# Designing a minibinder against TsaB

The target is TsaB from Pseudomonadota, a protein involved in making the tRNA modification threonylcarbamoyladenosine.

Target sequence: MNLLAVESATDYCSVALQISDEVNSRQAHAPRRHAELLLPWVRDLLADAGLSHADLDGLVVSRGPGGFTSLRIGMGVVQGLALAHGLPIYPVSTLSATARAADPDLSAEFIAVLLDARMKEVYSAFYQRVDGRHERIGPEQVGPPARLTAPHDGPWLAAGSGLAVYPDEVERALGTQLGTRLPEVWPDARALLHLAAGVTPVPAWSLEPVYVRDRVTG

The binder is an 87-residue helical miniprotein.

Starting design: DDEDEPEAIIEAFEAFIEIMEEAEEDDDDDLEDLLDALEKSAENVVEVFQEFLEDHPGDENYEEPAARIFTVIRFFDDVVDYFYRRR

Predicted complex (target, then binder):
Amino acid sequence: MNLLAVESATDYCSVALQISDEVNSRQAHAPRRHAELLLPWVRDLLADAGLSHADLDGLVVSRGPGGFTSLRIGMGVVQGLALAHGLPIYPVSTLSATARAADPDLSAEFIAVLLDARMKEVYSAFYQRVDGRHERIGPEQVGPPARLTAPHDGPWLAAGSGLAVYPDEVERALGTQLGTRLPEVWPDARALLHLAAGVTPVPAWSLEPVYVRDRVTG
Amino acid sequence: DDEDEPEAIIEAFEAFIEIMEEAEEDDDDDLEDLLDALEKSAENVVEVFQEFLEDHPGDENYEEPAARIFTVIRFFDDVVDYFYRRR
Repeated sequence: MNLLAVESATDYCSVALQISDEVNSRQAHAPRRHAELLLPWVRDLLADAGLSHADLDGLVVSRGPGGFTSLRIGMGVVQGLALAHGLPIYPVSTLSATARAADPDLSAEFIAVLLDARMKEVYSAFYQRVDGRHERIGPEQVGPPARLTAPHDGPWLAAGSGLAVYPDEVERALGTQLGTRLPEVWPDARALLHLAAGVTPVPAWSLEPVYVRDRVTG
Repeated sequence: DDEDEPEAIIEAFEAFIEIMEEAEEDDDDDLEDLLDALEKSAENVVEVFQEFLEDHPGDENYEEPAARIFTVIRFFDDVVDYFYRRR
């Protein structure tokens, strides 16, 4: 099964191509350069594999939360491919992808994902390992770091840019509940590929981003 | 018959994506021209996709053409509206 994954919800940009069991990827921390990098990366990965767009079986994409423009650049890349070739899209949560990137060996029982949402806010979600995967406990949220509340005492492996951008605020709200802190973990297209198997695919015209005010603030 | 090819759809989306990224840079003195280019590019994507659907009647991968066109329009309208609100 040939899958192309695009992750552009944050300042860390990546693509990954899976051909059967083999994965090749491109990635960079490159704010405001998502289209500049993603378009050649997709072309180069396919060319290096000797594949055309028609050889793809599906697309995987982060559906948010994330930056408005950067998220829609990645979604636009996969929508164009999917519409042109009738391909299914596997939409994956940005926060789930961050949890998977933080714990590739699936060794942590509890993970807290905290991504910078700009304007002094944080996207957050909490995960528990169940049957060899990270399942979300409760809703994805957005809000000031001071309002962060974990479902229980943990300890939580904490991951994401929210730890780097709001360190004092996160420590004040959650510090006694956190174990290892991984402030430099980003959502990544390779993590998207791992998560695609647990996602119900949608047609290209049904792909919708998570709206910040609609998904995590209410 | 190049506008019926699947690659024309991909190229139209890529053109829109590039303009969208240029518009995100707030320090561009030509933002009004970029917004106009963004709107025209969105119209082109819809037009190219509409022509593609007309050439593939009854294809099960492209059932419900009206719903598909509305979703594509909504995606692009949301982006254009976002940038107008930021100017």

The site is mostly helical. Target residues F68 to H85 form a largely nonpolar stretch, flanked by R32 to L39, H53 and W205. Binder helix 1 lies along this surface, supported by helices 2 and 3 and the loop between them. All structures and binding effects here come from computation, and none is an experimental measurement.

Each mutant is compared with the working design, the best one so far. Changes always refer to the binder, and target residues are labelled as such.

## 1. E25Y and R68V

Predicted binding by the E25Y, R68V mutant trails far behind that of the working design. Before the changes, E25 in helix 1 only grazes target R32, while R68 in helix 3 rests against target W205. The mutant has no reliable placement on the target, so its contacts cannot tell us which change is responsible.

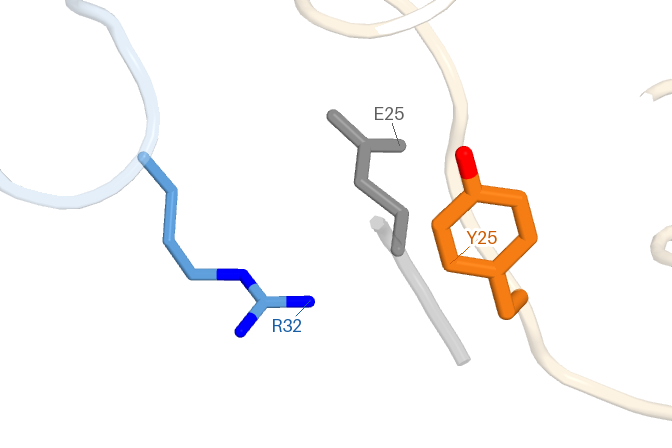
E25Y near target R32, with the mutant overlaid on the earlier pose; in close-ups, old side chains are gray, new ones orange and target residues blue. Dashes in these pictures mark polar contacts in a single prediction; the text counts only contacts that most of the models share.

## 2. E14R, E24D and Y62V

Under E14R, E24D and Y62V, predicted affinity drops sharply. In helix 1, R14 gives up the contact with target L39, and the shorter D24 keeps its hydrogen bond to target T69 but loses the packing. Loop residue Y62 hydrogen-bonds to the backbone of target L83, A84 and G86, whereas valine makes no lasting contact. The binder docks differently, perhaps because several anchors weaken at once.

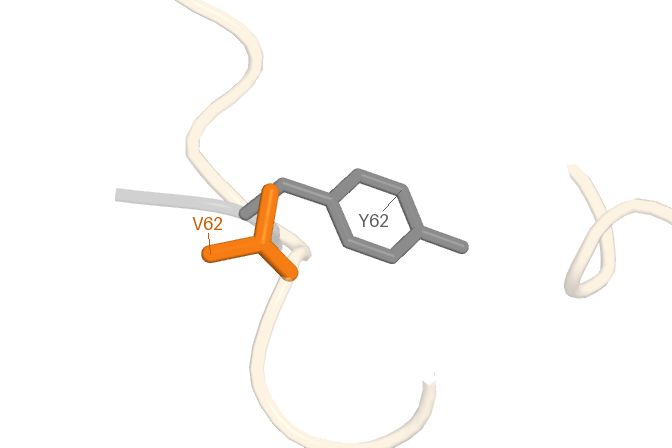
Y62V, with the old binder overlaid on the new pose and no target residue near enough to draw.

## 3. E21Q and F49Y

The short version for E21Q and F49Y: likely better binding. Q21 in helix 1 keeps glutamate's hydrogen bonds to the backbone of target H34, A35 and E36, though it packs less widely. In helix 2, Y49 still lies against target L83 and adds a hydrogen bond to its backbone. The added hydroxyl may help, as may removing a negative charge near target E36, but their shares cannot be separated. Both changes enter the working design.

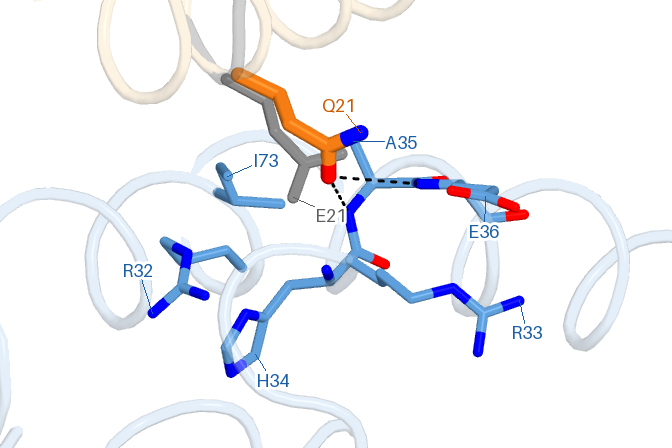
E21Q beside target R32 to E36 and I73.

## 4. E14D, E18R and R68A

Next to the working design, the E14D, E18R, R68A mutant is predicted to bind worse. D14 still touches target L39 and A68 still touches target W205, but R18 in helix 1 loses its contact with target L39. Elsewhere, binder E7 and E11 gain salt bridges to target R43, while I17 leaves target V77 and hydrogen bonds to target H53 and E36 disappear. The new charge pairs apparently do not repay those losses.

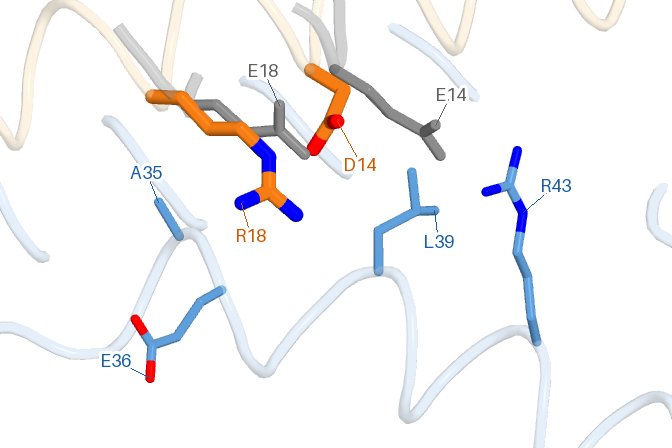
E14D and E18R near target A35, E36, L39 and R43.

## 5. I10V and F52Q

Modelled binding by the I10V, F52Q mutant falls well short of the working design's. I10 in helix 1 reaches target H53, L81 and A84; valine, one carbon smaller, reaches only L81. Q52 in helix 2 gains a hydrogen bond to the backbone of target L83, but the binder shifts and Y62 loses hold of target A84. A less completely filled hydrophobic patch is one plausible cause.

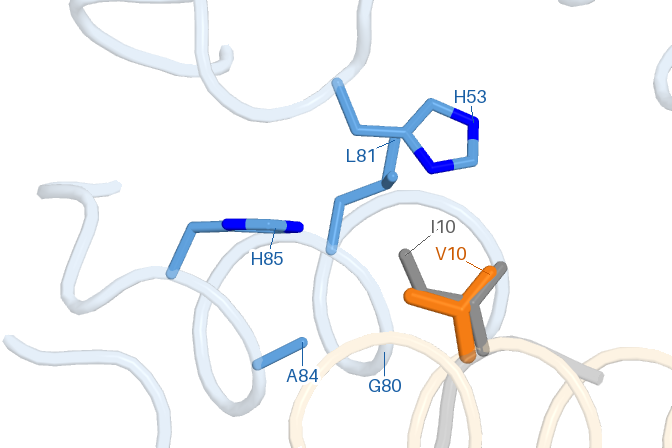
I10V among target H53, G80, L81, A84 and H85.

## 6. F13Y, I17V and Y62P

Under F13Y, I17V and Y62P, expected affinity goes down steeply. The binder takes another pose, in which Y13 in helix 1 meets target A35 instead of Q79, G80 and L83. V17 loses target G76 and V77, and P62 has no stable partner. A hydroxyl may be unwelcome where phenylalanine lies against the target helix, although losing Y62 could matter just as much.

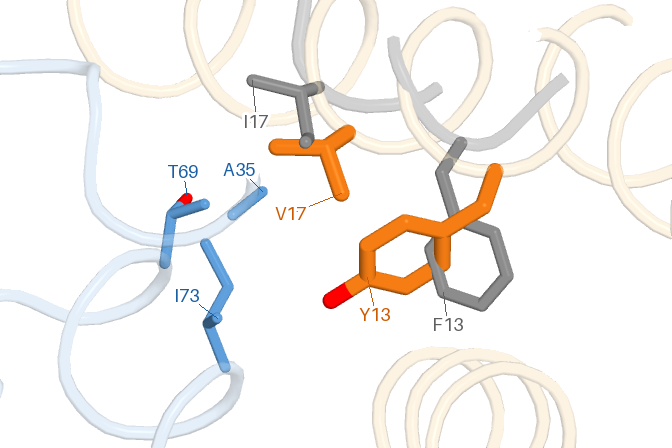
I17V and F13Y near target A35, T69 and I73, with the old binder overlaid on the new pose.

## 7. E24N and E25Y

The short version for E24N and E25Y: likely much worse binding. E24 in helix 1 both hydrogen-bonds to and packs against target T69. The shorter, neutral N24 does neither, Y25 only brushes that threonine, and the docking changes. Loss of the polar anchor could explain this, but Y25 is also suspect, since mutant 1 shares it.

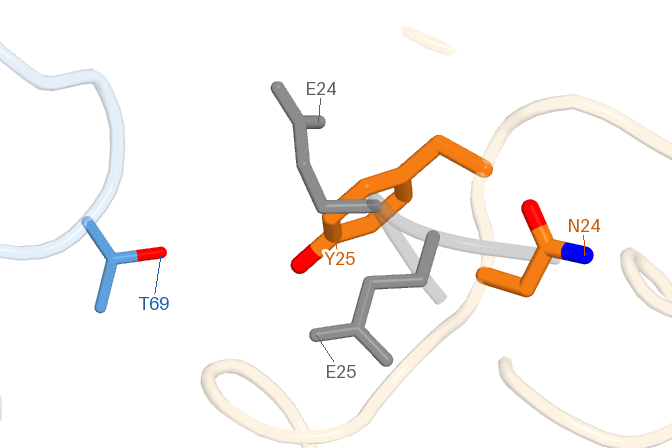
E25Y and E24N near target T69, with the old binder overlaid on the new pose.

## 8. F75Y and Y82L

Next to the working design, the F75Y, Y82L mutant binds far worse in the model. Both positions lie in helix 3, where F75 sits against target R72 and G76, and Y82 against target F68. No dependable pose emerges for the mutant. Burying a hydroxyl at 75 or removing the ring at 82 might be costly, but there are no new contacts to check.

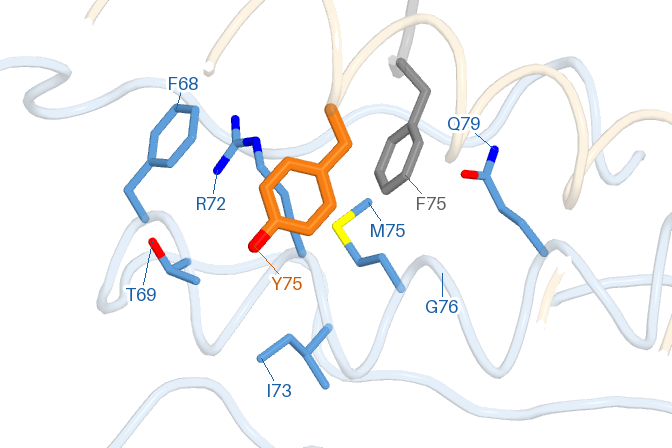
F75Y among target F68, T69, R72, I73, M75, G76 and Q79, with the mutant overlaid on the earlier pose.

## 9. P6F, E7L and D78V

Computed binding by the P6F, E7L, D78V mutant is far weaker than the working design's. At the start of helix 1, P6 rests on target A84 and H85, and E7 hydrogen-bonds to target H53 and H85. D78 in helix 3 lightly touches target F68 and Y211. Leucine's side chain cannot replace those hydrogen bonds, but with no credible pose for the mutant, the cause stays open.

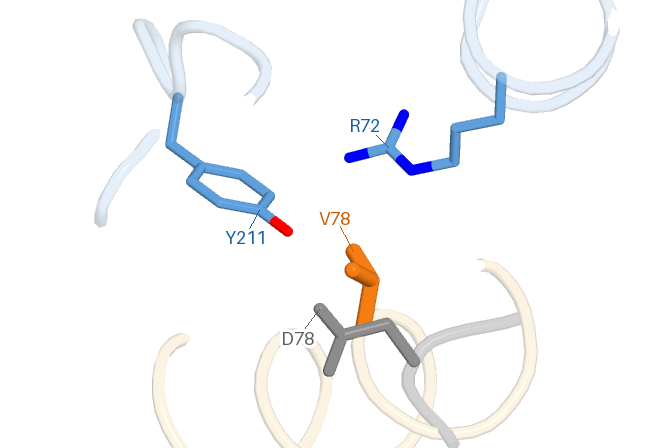
D78V near target R72 and Y211.

## 10. P6R, E25N and T71K

Under P6R, E25N and T71K, predicted affinity goes up. R6 keeps proline's packing on target A84 and H85 and adds a hydrogen bond to the A84 backbone. At the other end of helix 1, N25 and Q21 now hydrogen-bond to the backbone of target R32. K71 in helix 3 still packs against target W205 but lacks threonine's hydrogen bond, and bonds from binder E7, Q21 and Y62 to target H53, E36 and A84, respectively, also go. Securing both ends of helix 1 may outweigh these losses. All three changes join the working design.

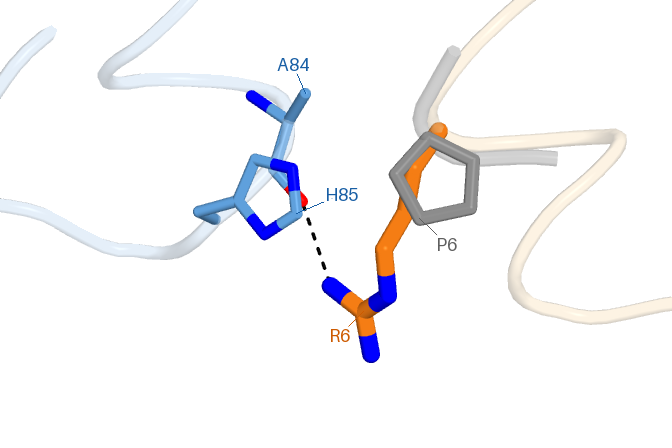
P6R beside target A84 and H85.

## 11. V79I and Y82H

The short version for V79I and Y82H: likely no change in binding. In helix 3, the larger I79 turns a glancing contact with target R72 into packing, while H82 rests on target F68 as tyrosine does. A smaller ring seems acceptable here. The working design stays as it is.

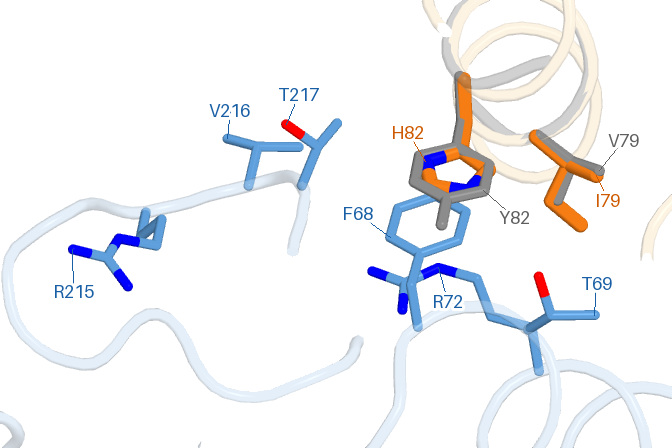
Y82H and V79I with target F68, T69, R72 and R215 to T217.

## 12. I17V and E18I

Next to the working design, the I17V, E18I mutant is predicted to bind about equally well. V17 loses target A35 but keeps I73, G76 and V77, and I18 takes over glutamate's contact with target L39. Valine is therefore tolerated in this pairing, suggesting that it does not by itself explain mutant 6. Neither change is kept.

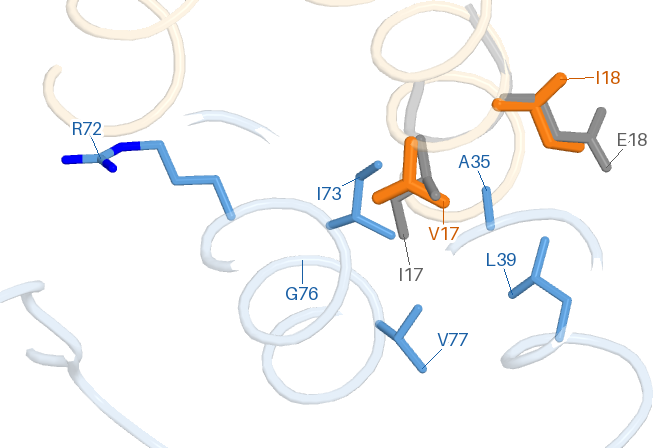
I17V and E18I against target A35, L39, R72, I73, G76 and V77.

## 13. F13W, Y49N and D78Y

Predicted binding by the F13W, Y49N, D78Y mutant lags far behind the working design's. W13 retains phenylalanine's partners, and Y78 gains packing on target F68 and Y211, but the small, polar N49 hardly reaches target L83. Uncovering that leucine or crowding the interface with larger rings may be costly; the contacts alone do not explain so large a drop.

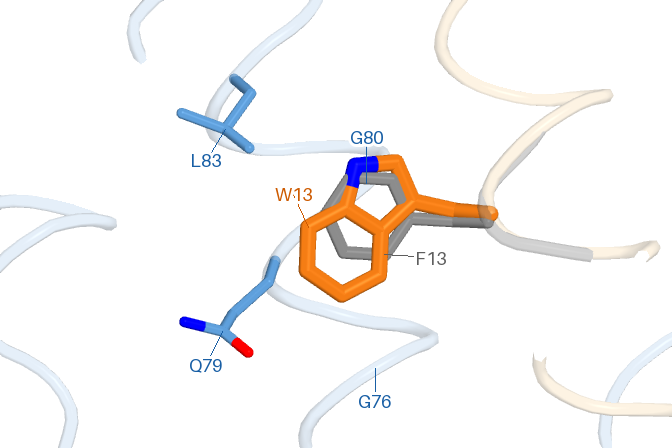
F13W against target G76, Q79, G80 and L83.

## 14. E18M and Q21N

Under E18M and Q21N, modelled affinity holds roughly steady. M18 covers target A35 as well as L39. N21 loses packing on target R33 but keeps the hydrogen bonds to the backbone of target R32, H34 and A35, so either amide length seems workable. The working design is unchanged.

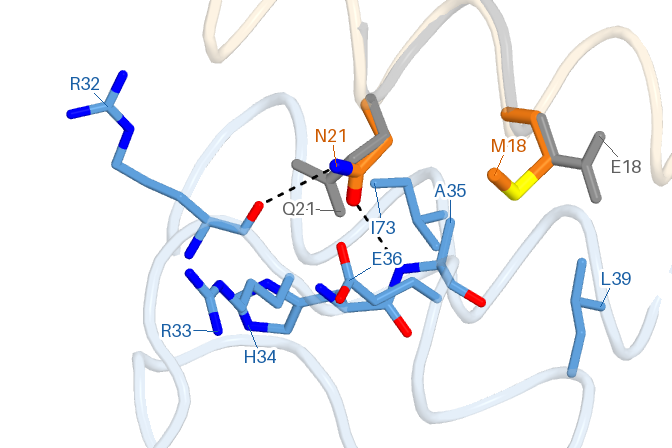
Q21N and E18M near target R32 to E36, L39 and I73.

## 15. R6S and F13L

The short version for R6S and F13L: likely worse binding. S6 keeps the hydrogen bond to target A84 but loses target H85. L13 touches only target G80, whereas phenylalanine also spans G76, Q79 and L83. Glycines leave a flat stretch on a helix, which a ring probably covers better than a branched chain. These changes are not adopted.

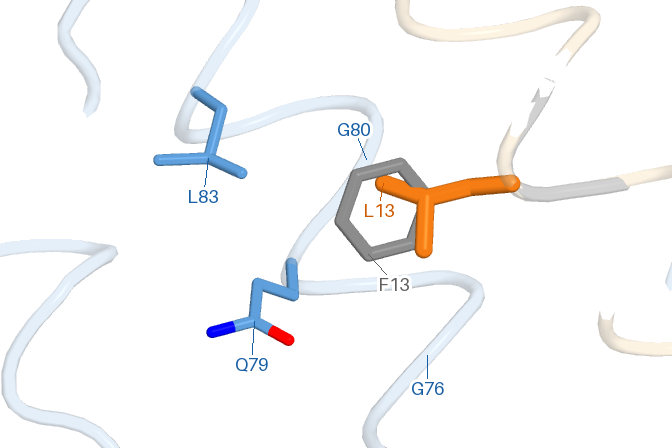
F13L against target G76, Q79, G80 and L83.

## What this target wants

The best design overall is mutant 10, which carries P6R, E21Q, E25N, F49Y and T71K and is predicted to bind far better than the starting design.

Final design: DDEDEREAIIEAFEAFIEIMQEAENDDDDDLEDLLDALEKSAENVVEVYQEFLEDHPGDENYEEPAARIFKVIRFFDDVVDYFYRRR

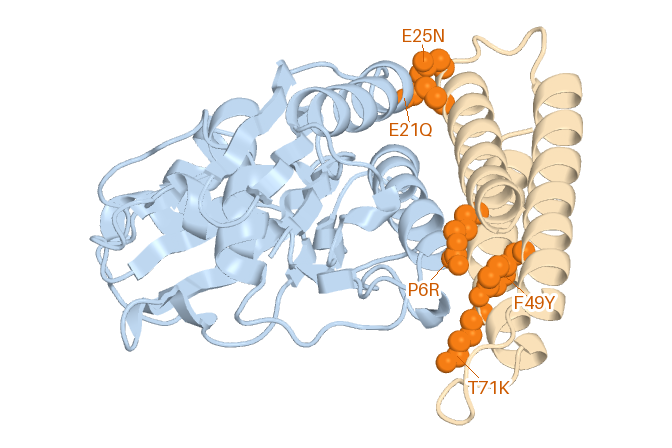
The whole final complex, with the target pale blue, the binder pale orange and side chains that differ from the start as orange spheres.

The predictions favor a hydrophobic face on helix 1, with I10, F13, I17 and M20 covering the target from T69 to A84. Around it, they favor polar groups that hydrogen-bond to the target backbone: arginine at 6, an amide at 21 and asparagine at 25. E24 holds target T69, and Y49 covers target L83. Binder Y62, R68 and K71 gather around target W205, while rings at 75 and 82 meet target R72 and F68.

There appears to be room for valine at 17, isoleucine or methionine at 18, isoleucine at 79 and histidine at 82. The predictions argue against replacing F13 or Y62, shortening I10 or E24, placing tyrosine at 25, or giving up the ring at 49 or the phenylalanine at 75. Because every mutant combines changes, these preferences remain inferences about individual positions.